# Side-chain recognition between a minibinder and TssJ

The target is the type VI secretion system lipoprotein TssJ: MTRITRTMLRATWALATLSWLAGCSALSPYSHMTKLDLTLTATDQLNLDINGRPSPVVVRLFELKHPVAFETTDFFSLYQRPKEALSPDMVASEEHELRPGETLTLKLSIDPDSRFVGIMAAYRDLDQAQWRRVQAIRAGERVTANFYLDQAGIHNGVPAVAQAGERP

The starting minibinder is: QRRSRAEWLRVTLESFGLEIPPRDNPEEGARREYEVFKRRTPPAIAWWYDEDEFVRLLREARAEQ

The two are predicted to dock like this:
């Protein structure tokens, strides 16, 4: 009787200790962070030069409190002086190079004050390209967004060819 | 309301504090202007033009003045 009782008390103590260790994962800041899973897919015919040759495009991402300044400011002001152009809306920024035929997947931890992510691409043909887009985000949630980039600019979703190749 | 490629070069040069040279600029001077453009311009924008394209568009922009 006494030996079985001591063994049960030790097992109870071990289970209580394991419960405390499991509790550390519940304190993780990642469970309440704002997140954006962003996929950028480039076609093979990206950012064509005058000879029709594909070239890389620089993509900038801006974390924004409000989208209007990003949506209305001219390309060169955004590219050269983003802090001046977007103040006080700009929270953070980063830059990536996207090559023809490349898929770029970004798992972004977003500042809790941000409400939008502005996406801009430095296309040679600014008049014909949709060179900017805005993605709404929700504080404390994970958002997934897919864009594809071709000569006409930044578009929502995936390339139509890839979608047409899938059967429901 | 599309801009020509020469008009876009003009806008790009002006955005970085550069000007289209006077009409009588020799072609050798135009290559020198390309080197200035590359030094003054971020790489991501400088690669929009190669040297031959830059020289041609510079002539076109001058002719439109």
């Amino acid at each position: 009787m006494t030996r079985i009782t001591r063994t049960m008390l030790r097992a109870t103590w071990a289970l209580a200790t394991l419960s405390w260790l499991a509790g550390c994962s519940a304190l993780s800041p990642y469970s309440h962070m704002t997140k954006l899973d962003l996929t950028l897919t480039a076609t093979d015919q990206l950012n064509l030069d005058i000879n029709g040759r594909p070239s890389p495009v620089v993509v900038r991402l801006f974390e924004l409190k409000h989208p209007v300044a990003f949506e209305t400011t001219d390309f060169f002001s955004l590219y050269q002086r983003p802090k001046e152009a977007l103040s006080p809306d700009m929270v953070a920024s980063e830059e990536h190079e996207l090559r023809p035929g490349e898929t770029l997947t970004l798992k972004l931890s977003i500042d809790p004050d941000s409400r939008f992510v502005g996406i801009m691409a430095a296309y040679r043909d600014l008049d014909q390209a949709q060179w900017r887009r805005v993605q709404a985000i929700r504080a404390g949630e994970r958002v997934t967004a897919n864009f594809y980039l071709d000569q006409a600019g930044i578009h929502n979703g995936v390339p139509a060819v890839a979608q047409a190749g899938e059967r429901p | 309301q599309r801009r020509s490629r020469a008009e876009w070069l003009r806008v790009t040069l002006e955005s970085f504090g550069l000007e289209i040279p006077p009409r009588d600029n020799p072609e050798e001077g135009a290559r020198r202007e390309y080197e200035v453009f590359k030094r003054r311009t971020p790489p991501a924008i400088a690669w929009w033009y190669d040297e031959d394209e830059f020289v041609r568009l510079l002539r076109e922009a001058r002719a439109e003045q």

All structures and changes in binding described here are computed predictions, not measurements.

## Helix 1 and the contacts around target Phe76

The first design carries W8N+F16N, both in binder helix 1. Trp8 lies against target Phe76, Leu126 and Asp127 and hydrogen-bonds to the aspartate, while Phe16 touches target Phe76 and Gln80. The modelled interaction gets weaker, and no reliable binding pose emerges. Losing the broad indole surface is a plausible cause, although this pair does not separate the two mutations.

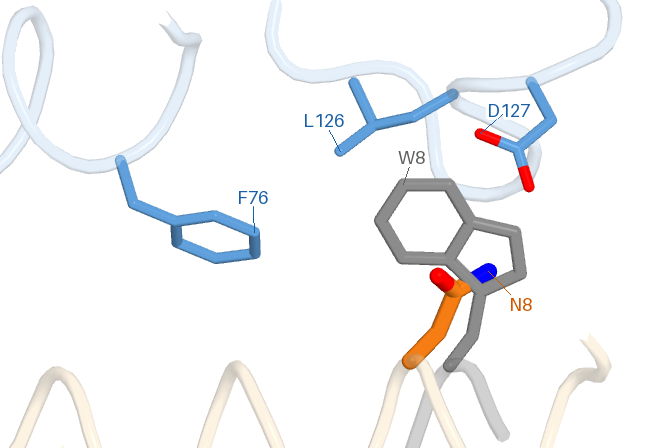
W8N beside target Phe76, Leu126 and Asp127, with the old side chain gray, the new one orange and target residues blue. In every panel, a dashed line is a polar contact in that particular model; the description keeps to bonds found in a majority of the models.

S15A removes the hydroxyl from a binder serine that touches target Phe76 and makes a backbone hydrogen bond to Gln80. The mutation is predicted to be harmless but brings no gain, so the starting design stays. Alanine keeps both contacts, suggesting that the hydroxyl contributes little.

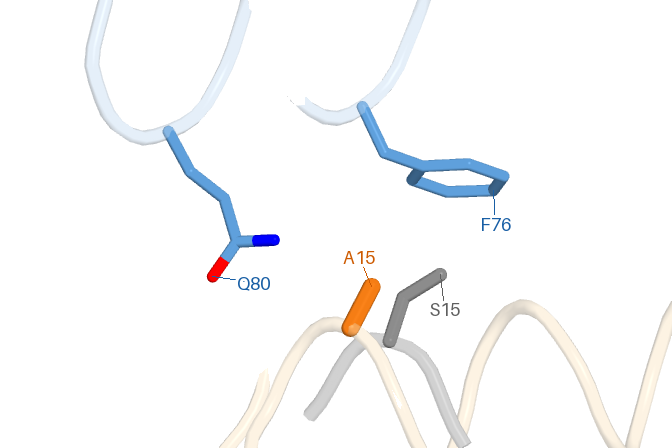
S15A with target Phe76 and Gln80.

R3Y+I45V alters binder Arg3, a loop residue with a backbone hydrogen bond to target Asp127, and Ile45 of helix 3, which rests on target Tyr79. The calculation disfavors the pair and cannot place the binder with confidence. Either the loss of positive charge near the aspartate or the shorter reach of valine could be responsible.

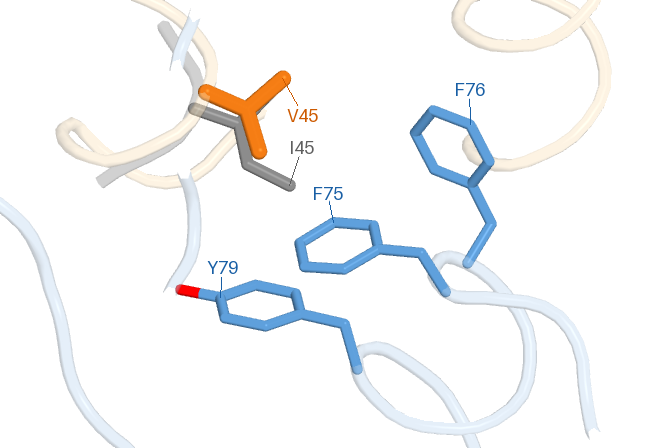
I45V with target Phe75, Phe76 and Tyr79.

S15T+F16W enlarges two binder neighbors, each in contact with target Phe76 and Gln80. The modelled interaction becomes much weaker, and the pose is uncertain. A β-branched threonine may suit the helix poorly, or tryptophan may crowd the space that phenylalanine occupies.

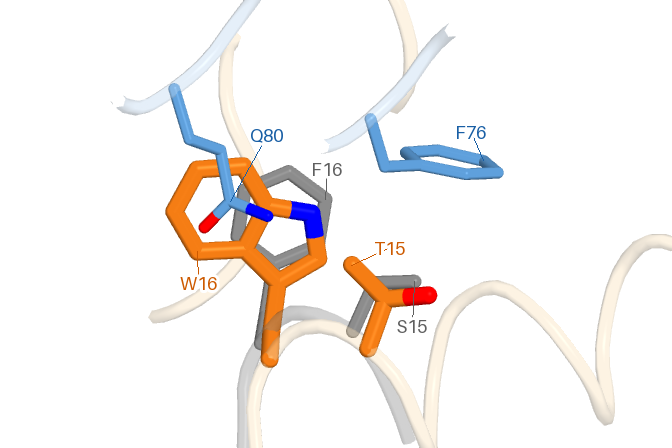
S15T+F16W laid onto the earlier design's pose, with target Phe76 and Gln80.

The next design is V11I+S15F+P26G+A61V. Binder Val11 and Ser15 both touch target Phe76, and Ser15 also bonds to Gln80, whereas binder Pro26 and Ala61 make no steady contact. The calculation favors this set, which becomes the best design so far. Ile11 stays on Phe76, and Phe15 spreads across target Phe76, Ser77 and Gln80. Elsewhere in the binder, Arg3 gains a salt bridge to target Asp127, Ile45 reaches Phe76, and Arg2 leaves target Gln128. The wider aromatic contact is an attractive explanation, but no single mutation can be credited.

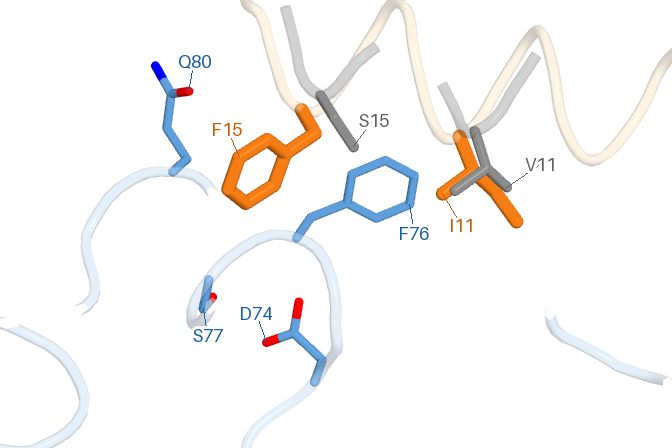
S15F and V11I with target Asp74, Phe76, Ser77 and Gln80.

## Polar contacts at target Asp125, Asp127 and Gln80

On this new background, R2E+W8Y changes binder Arg2, salt-bridged to target Asp125, and Trp8, which covers target Phe76, Leu126 and Asp127. The pair is predicted to be harmful and leaves no dependable pose. Glutamate probably repels the aspartate, and tyrosine may reproduce neither the area nor the hydrogen-bond geometry of the indole.

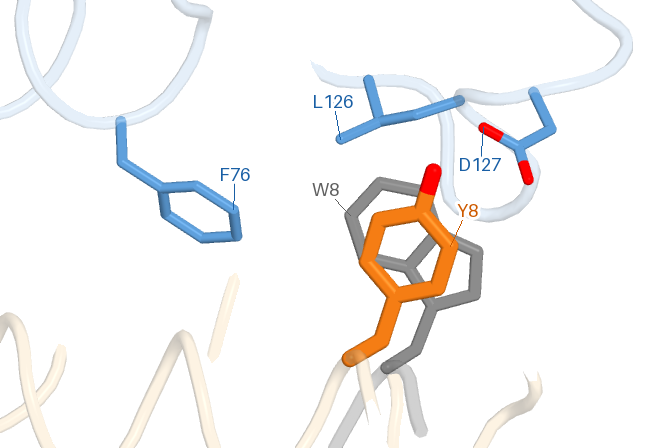
W8Y with target Phe76, Leu126 and Asp127.

F16N, now alone, replaces the binder ring that touches target Phe76 and Gln80. The modelled interaction gets stronger, and the mutation is kept. Asn16 hydrogen-bonds to Gln80, which binder Pro42 and Ile45 now also touch. Binder Phe15 gains a backbone hydrogen bond to target Arg81, although binder Glu53 loses its salt bridge to target Arg124. A small amide seems to suit the glutamine and let neighbors settle closer. This points toward W8N as the problem in the first design, though that design also lacks Phe15.

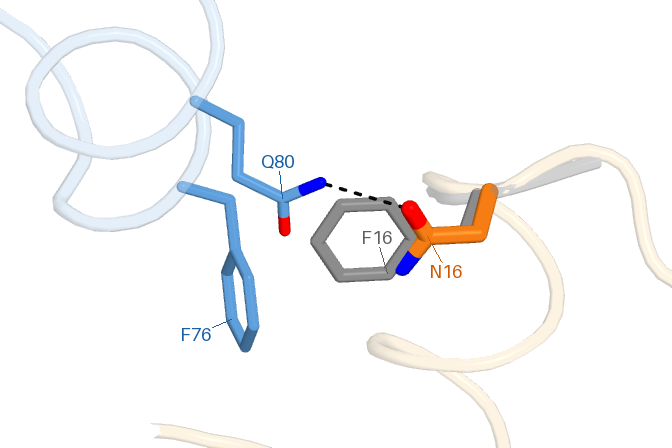
F16N with target Phe76 and Gln80.

## Helix 3 and the surface around target Tyr79

In I45L+E53I, the binder's Ile45 starts among target Phe75, Phe76, Tyr79 and Gln80, and its Glu53 lies against target Ile50. The calculation strongly disfavors the design and finds no convincing pose. Moving the branch point at position 45 may disturb the fit, while isoleucine at 53 removes a negative charge that may complement target Arg124.

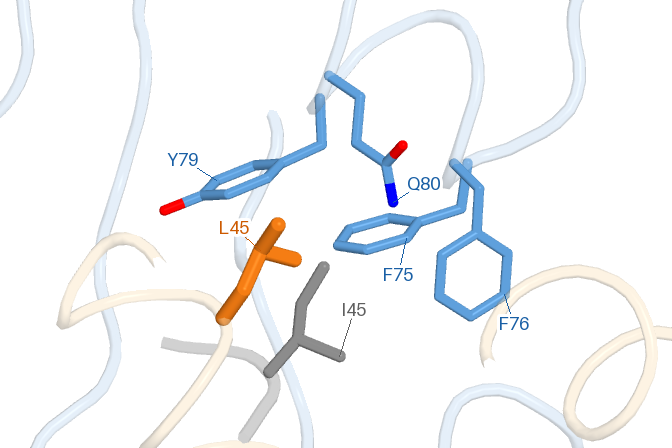
I45L with target Phe75, Phe76, Tyr79 and Gln80.

R2E+A44L reverses the binder charge paired with target Asp125 and enlarges Ala44, whose methyl group meets target Val58 and Tyr79. The modelled interaction is far weaker, with no settled placement. Beyond the likely charge repulsion, leucine may be too large for the space available to alanine.

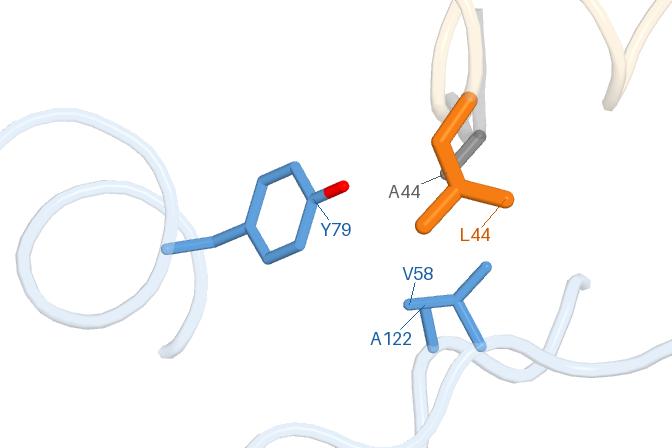
A44L with target Val58, Tyr79 and Ala122.

F15M+A44R+I45Q+E53Y spans much of the binding face. Binder Phe15 touches target Phe76, Ser77, Gln80 and Arg81; Ala44 and Ile45 share target Tyr79; and Glu53 meets target Ile50. The combination is predicted to be very harmful, and its contacts cannot be assigned reliably. Burying arginine and glutamine against a largely nonpolar surface is one likely cost, though the other mutations may contribute.

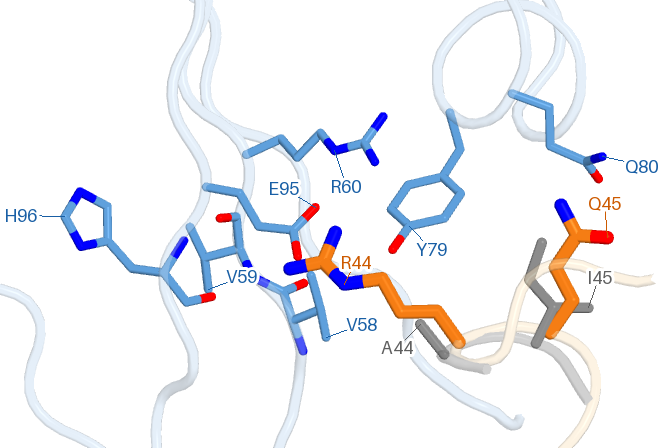
A44R and I45Q laid onto the earlier design's pose, with target residues including Val58, Arg60, Tyr79 and Gln80.

W48Y changes a single binder residue. Trp48 contacts target Phe75, Phe76, Tyr123, Arg124 and Leu126, with a backbone hydrogen bond to Arg124. The modelled interaction weakens sharply, and the binder no longer has a well-defined position. The fused rings of tryptophan probably bridge these two stretches of the target in a way that the smaller phenol cannot.

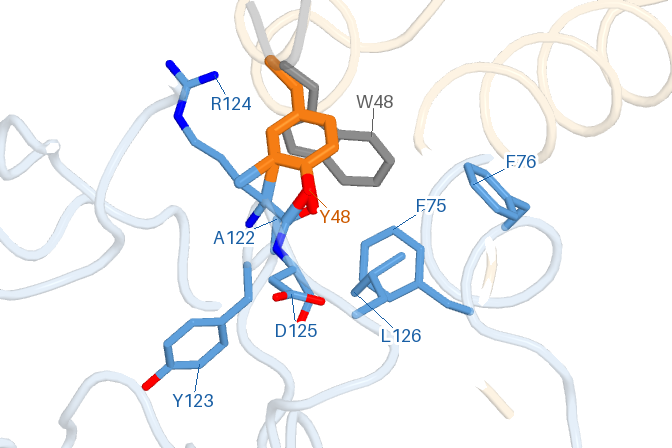
W48Y with target Phe75, Phe76 and Ala122 through Leu126.

## The rim of the interface and its supporting scaffold

R2K+F15L retains a positive charge where binder Arg2 pairs with target Asp125, and a nonpolar group where Phe15 covers target Phe76, Ser77, Gln80 and Arg81. It is heavily disfavored by the calculation, which yields no trustworthy pose. Shape may matter as much as chemical class, since lysine lacks the forked guanidinium group and leucine lacks a flat ring.

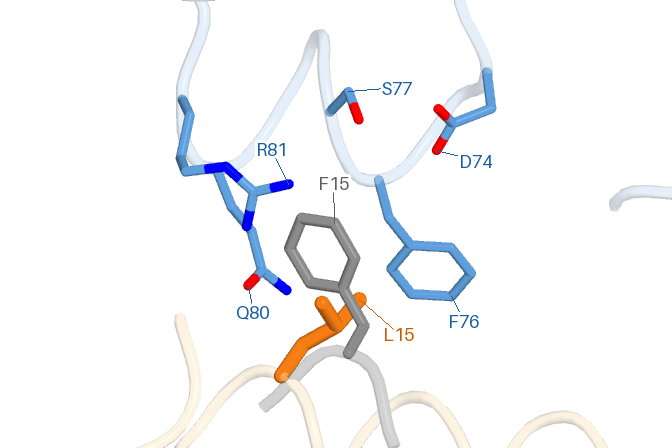
F15L with target Asp74, Phe76, Ser77, Gln80 and Arg81.

T41V+L57A alters binder Thr41 in a loop and Leu57 in helix 4, neither in steady contact with the target. The pair is predicted to be helpful and joins the best design so far. The new side chains make no lasting contact either, but binder Arg2 now touches target Gln128, Arg3 rests against target Asp127, and Arg5 hydrogen-bonds to the backbone of target Arg124. A small adjustment of the fold is possible; contacts at the mutated sites do not explain the gain.

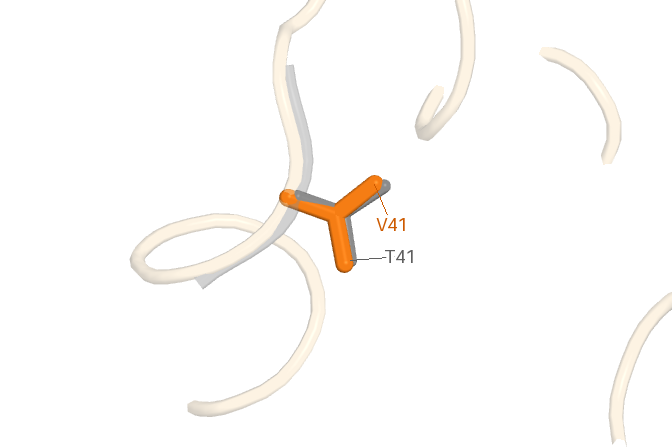
T41V, with no target residue close enough to be drawn.

E19P+W47S replaces binder Glu19, a loop residue without a regular target partner, and Trp47 of helix 3, which lies against target Asn47, Asp49, Ser55 and Arg124. The modelled interaction grows stronger, and both mutations are carried forward. Ser47 only grazes Arg124, and binder Trp8 loses its hydrogen bond to target Asp127. However, binder Trp48 now touches target Ala122 and hydrogen-bonds to its backbone. Removing a bulky neighbor may let Trp48 seat better, or proline may stiffen the loop.

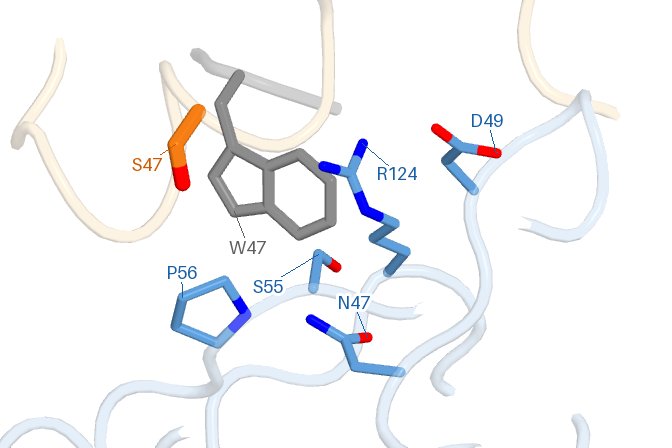
W47S with target Asn47, Asp49, Ser55, Pro56 and Arg124.

## Binder position 15 and the target patch from Asp74 to Arg81

T12L+F15A+N25D+S47R changes binder Thr12 and Phe15, which share target Phe76, with Phe15 extending to Ser77, Gln80 and Arg81. Binder Asn25 has no stable contact, and Ser47 brushes target Arg124. The calculation strongly disfavors the set and leaves the pose unresolved. Alanine gives up the ring's packing surface, and arginine at 47 may repel Arg124, but their effects cannot be separated from the rest.

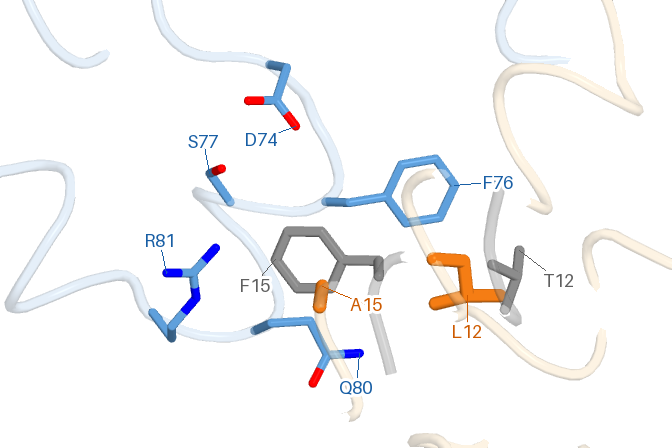
F15A and T12L with target Asp74, Phe76, Ser77, Gln80 and Arg81.

R2H+R3H+F15H+I45L replaces the binder arginines paired with target Asp125 and Asp127, along with two residues that touch target Phe76 and Gln80. The modelled interaction gets weaker. His2 scarcely reaches Asp127, and His3 hydrogen-bonds to it, but both salt bridges are gone. His15 keeps Phe76 and hydrogen-bonds to target Arg81 while losing Ser77 and Gln80. Leu45 retains the partners of isoleucine, so the mostly neutral histidines are the likelier cause.

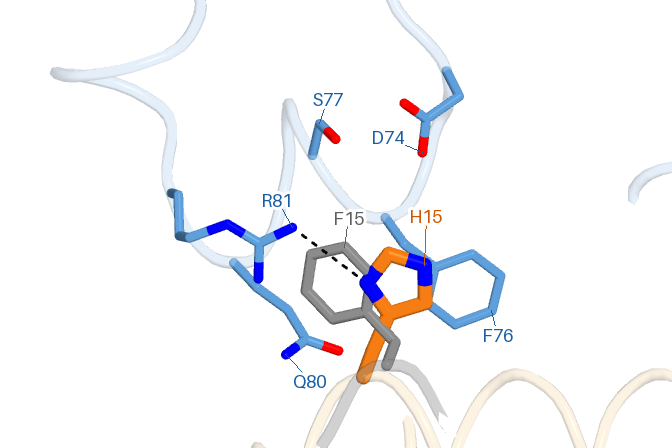
F15H with target Asp74, Phe76, Ser77, Gln80 and Arg81.

F15R+I45F exchanges the binder ring on target Phe76, Ser77, Gln80 and Arg81, and the isoleucine among target Phe75, Phe76, Tyr79 and Gln80. It is predicted to be very harmful. Arg15 forms a salt bridge with target Asp74 but keeps only Phe76 of the former partners. Phe45 touches the same residues as isoleucine, while binder Pro42 loses Gln80. The new ion pair apparently fails to offset lost packing, or the larger ring at 45 pushes the surfaces apart.

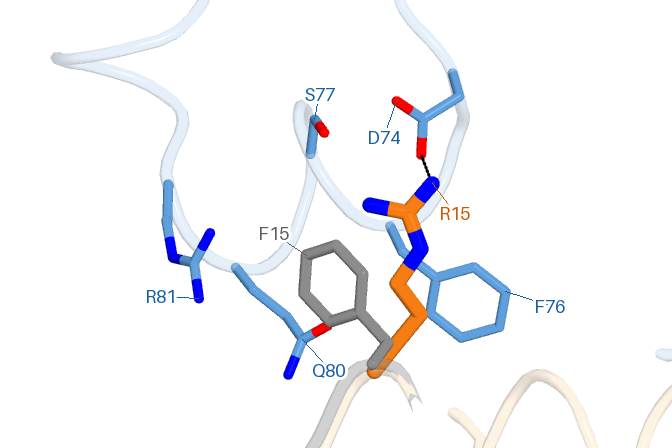
F15R with target Asp74, Phe76, Ser77, Gln80 and Arg81.

## The interface as a whole

The best design overall carries V11I+S15F+F16N+E19P+P26G+T41V+W47S+L57A+A61V. Its modelled interaction is far stronger than that of the starting design, and its interface is predicted with confidence.

Its sequence is: QRRSRAEWLRITLEFNGLPIPPRDNGEEGARREYEVFKRRVPPAIASWYDEDEFVRALREVRAEQ

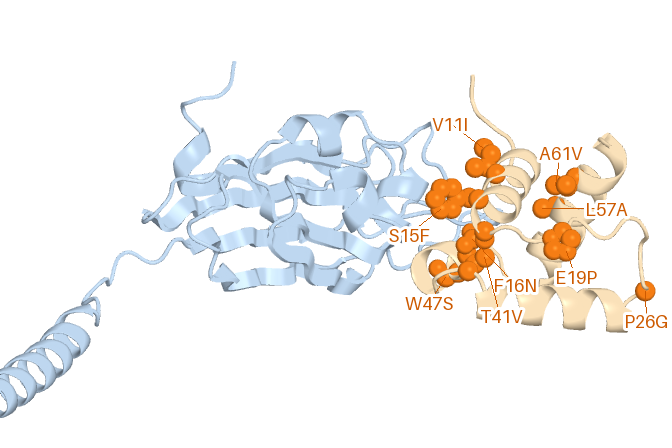
The final complex, with the target pale blue, the binder pale orange and side chains that differ from the start as orange spheres.

The predictions favor a binder that surrounds target Phe76 with well-fitted, mostly nonpolar side chains. The clearest need is tryptophan at binder position 48, the one core residue tested alone. Combined mutations also support tryptophan at 8, phenylalanine at 15, isoleucine at 45 and a small alanine at 44, with binder Ile11 and Thr12 completing the packing.

At the edges, the predictions favor binder Asn16 facing target Gln80, arginines at 2 and 3 facing target Asp125 and Asp127, and probably a small residue at 47 and glutamate at 53 near target Arg124. They argue against shrinking the rings at binder positions 8, 15 and 48, adding bulk or polarity at 44 and 45, and removing or reversing the positive charges at 2 and 3.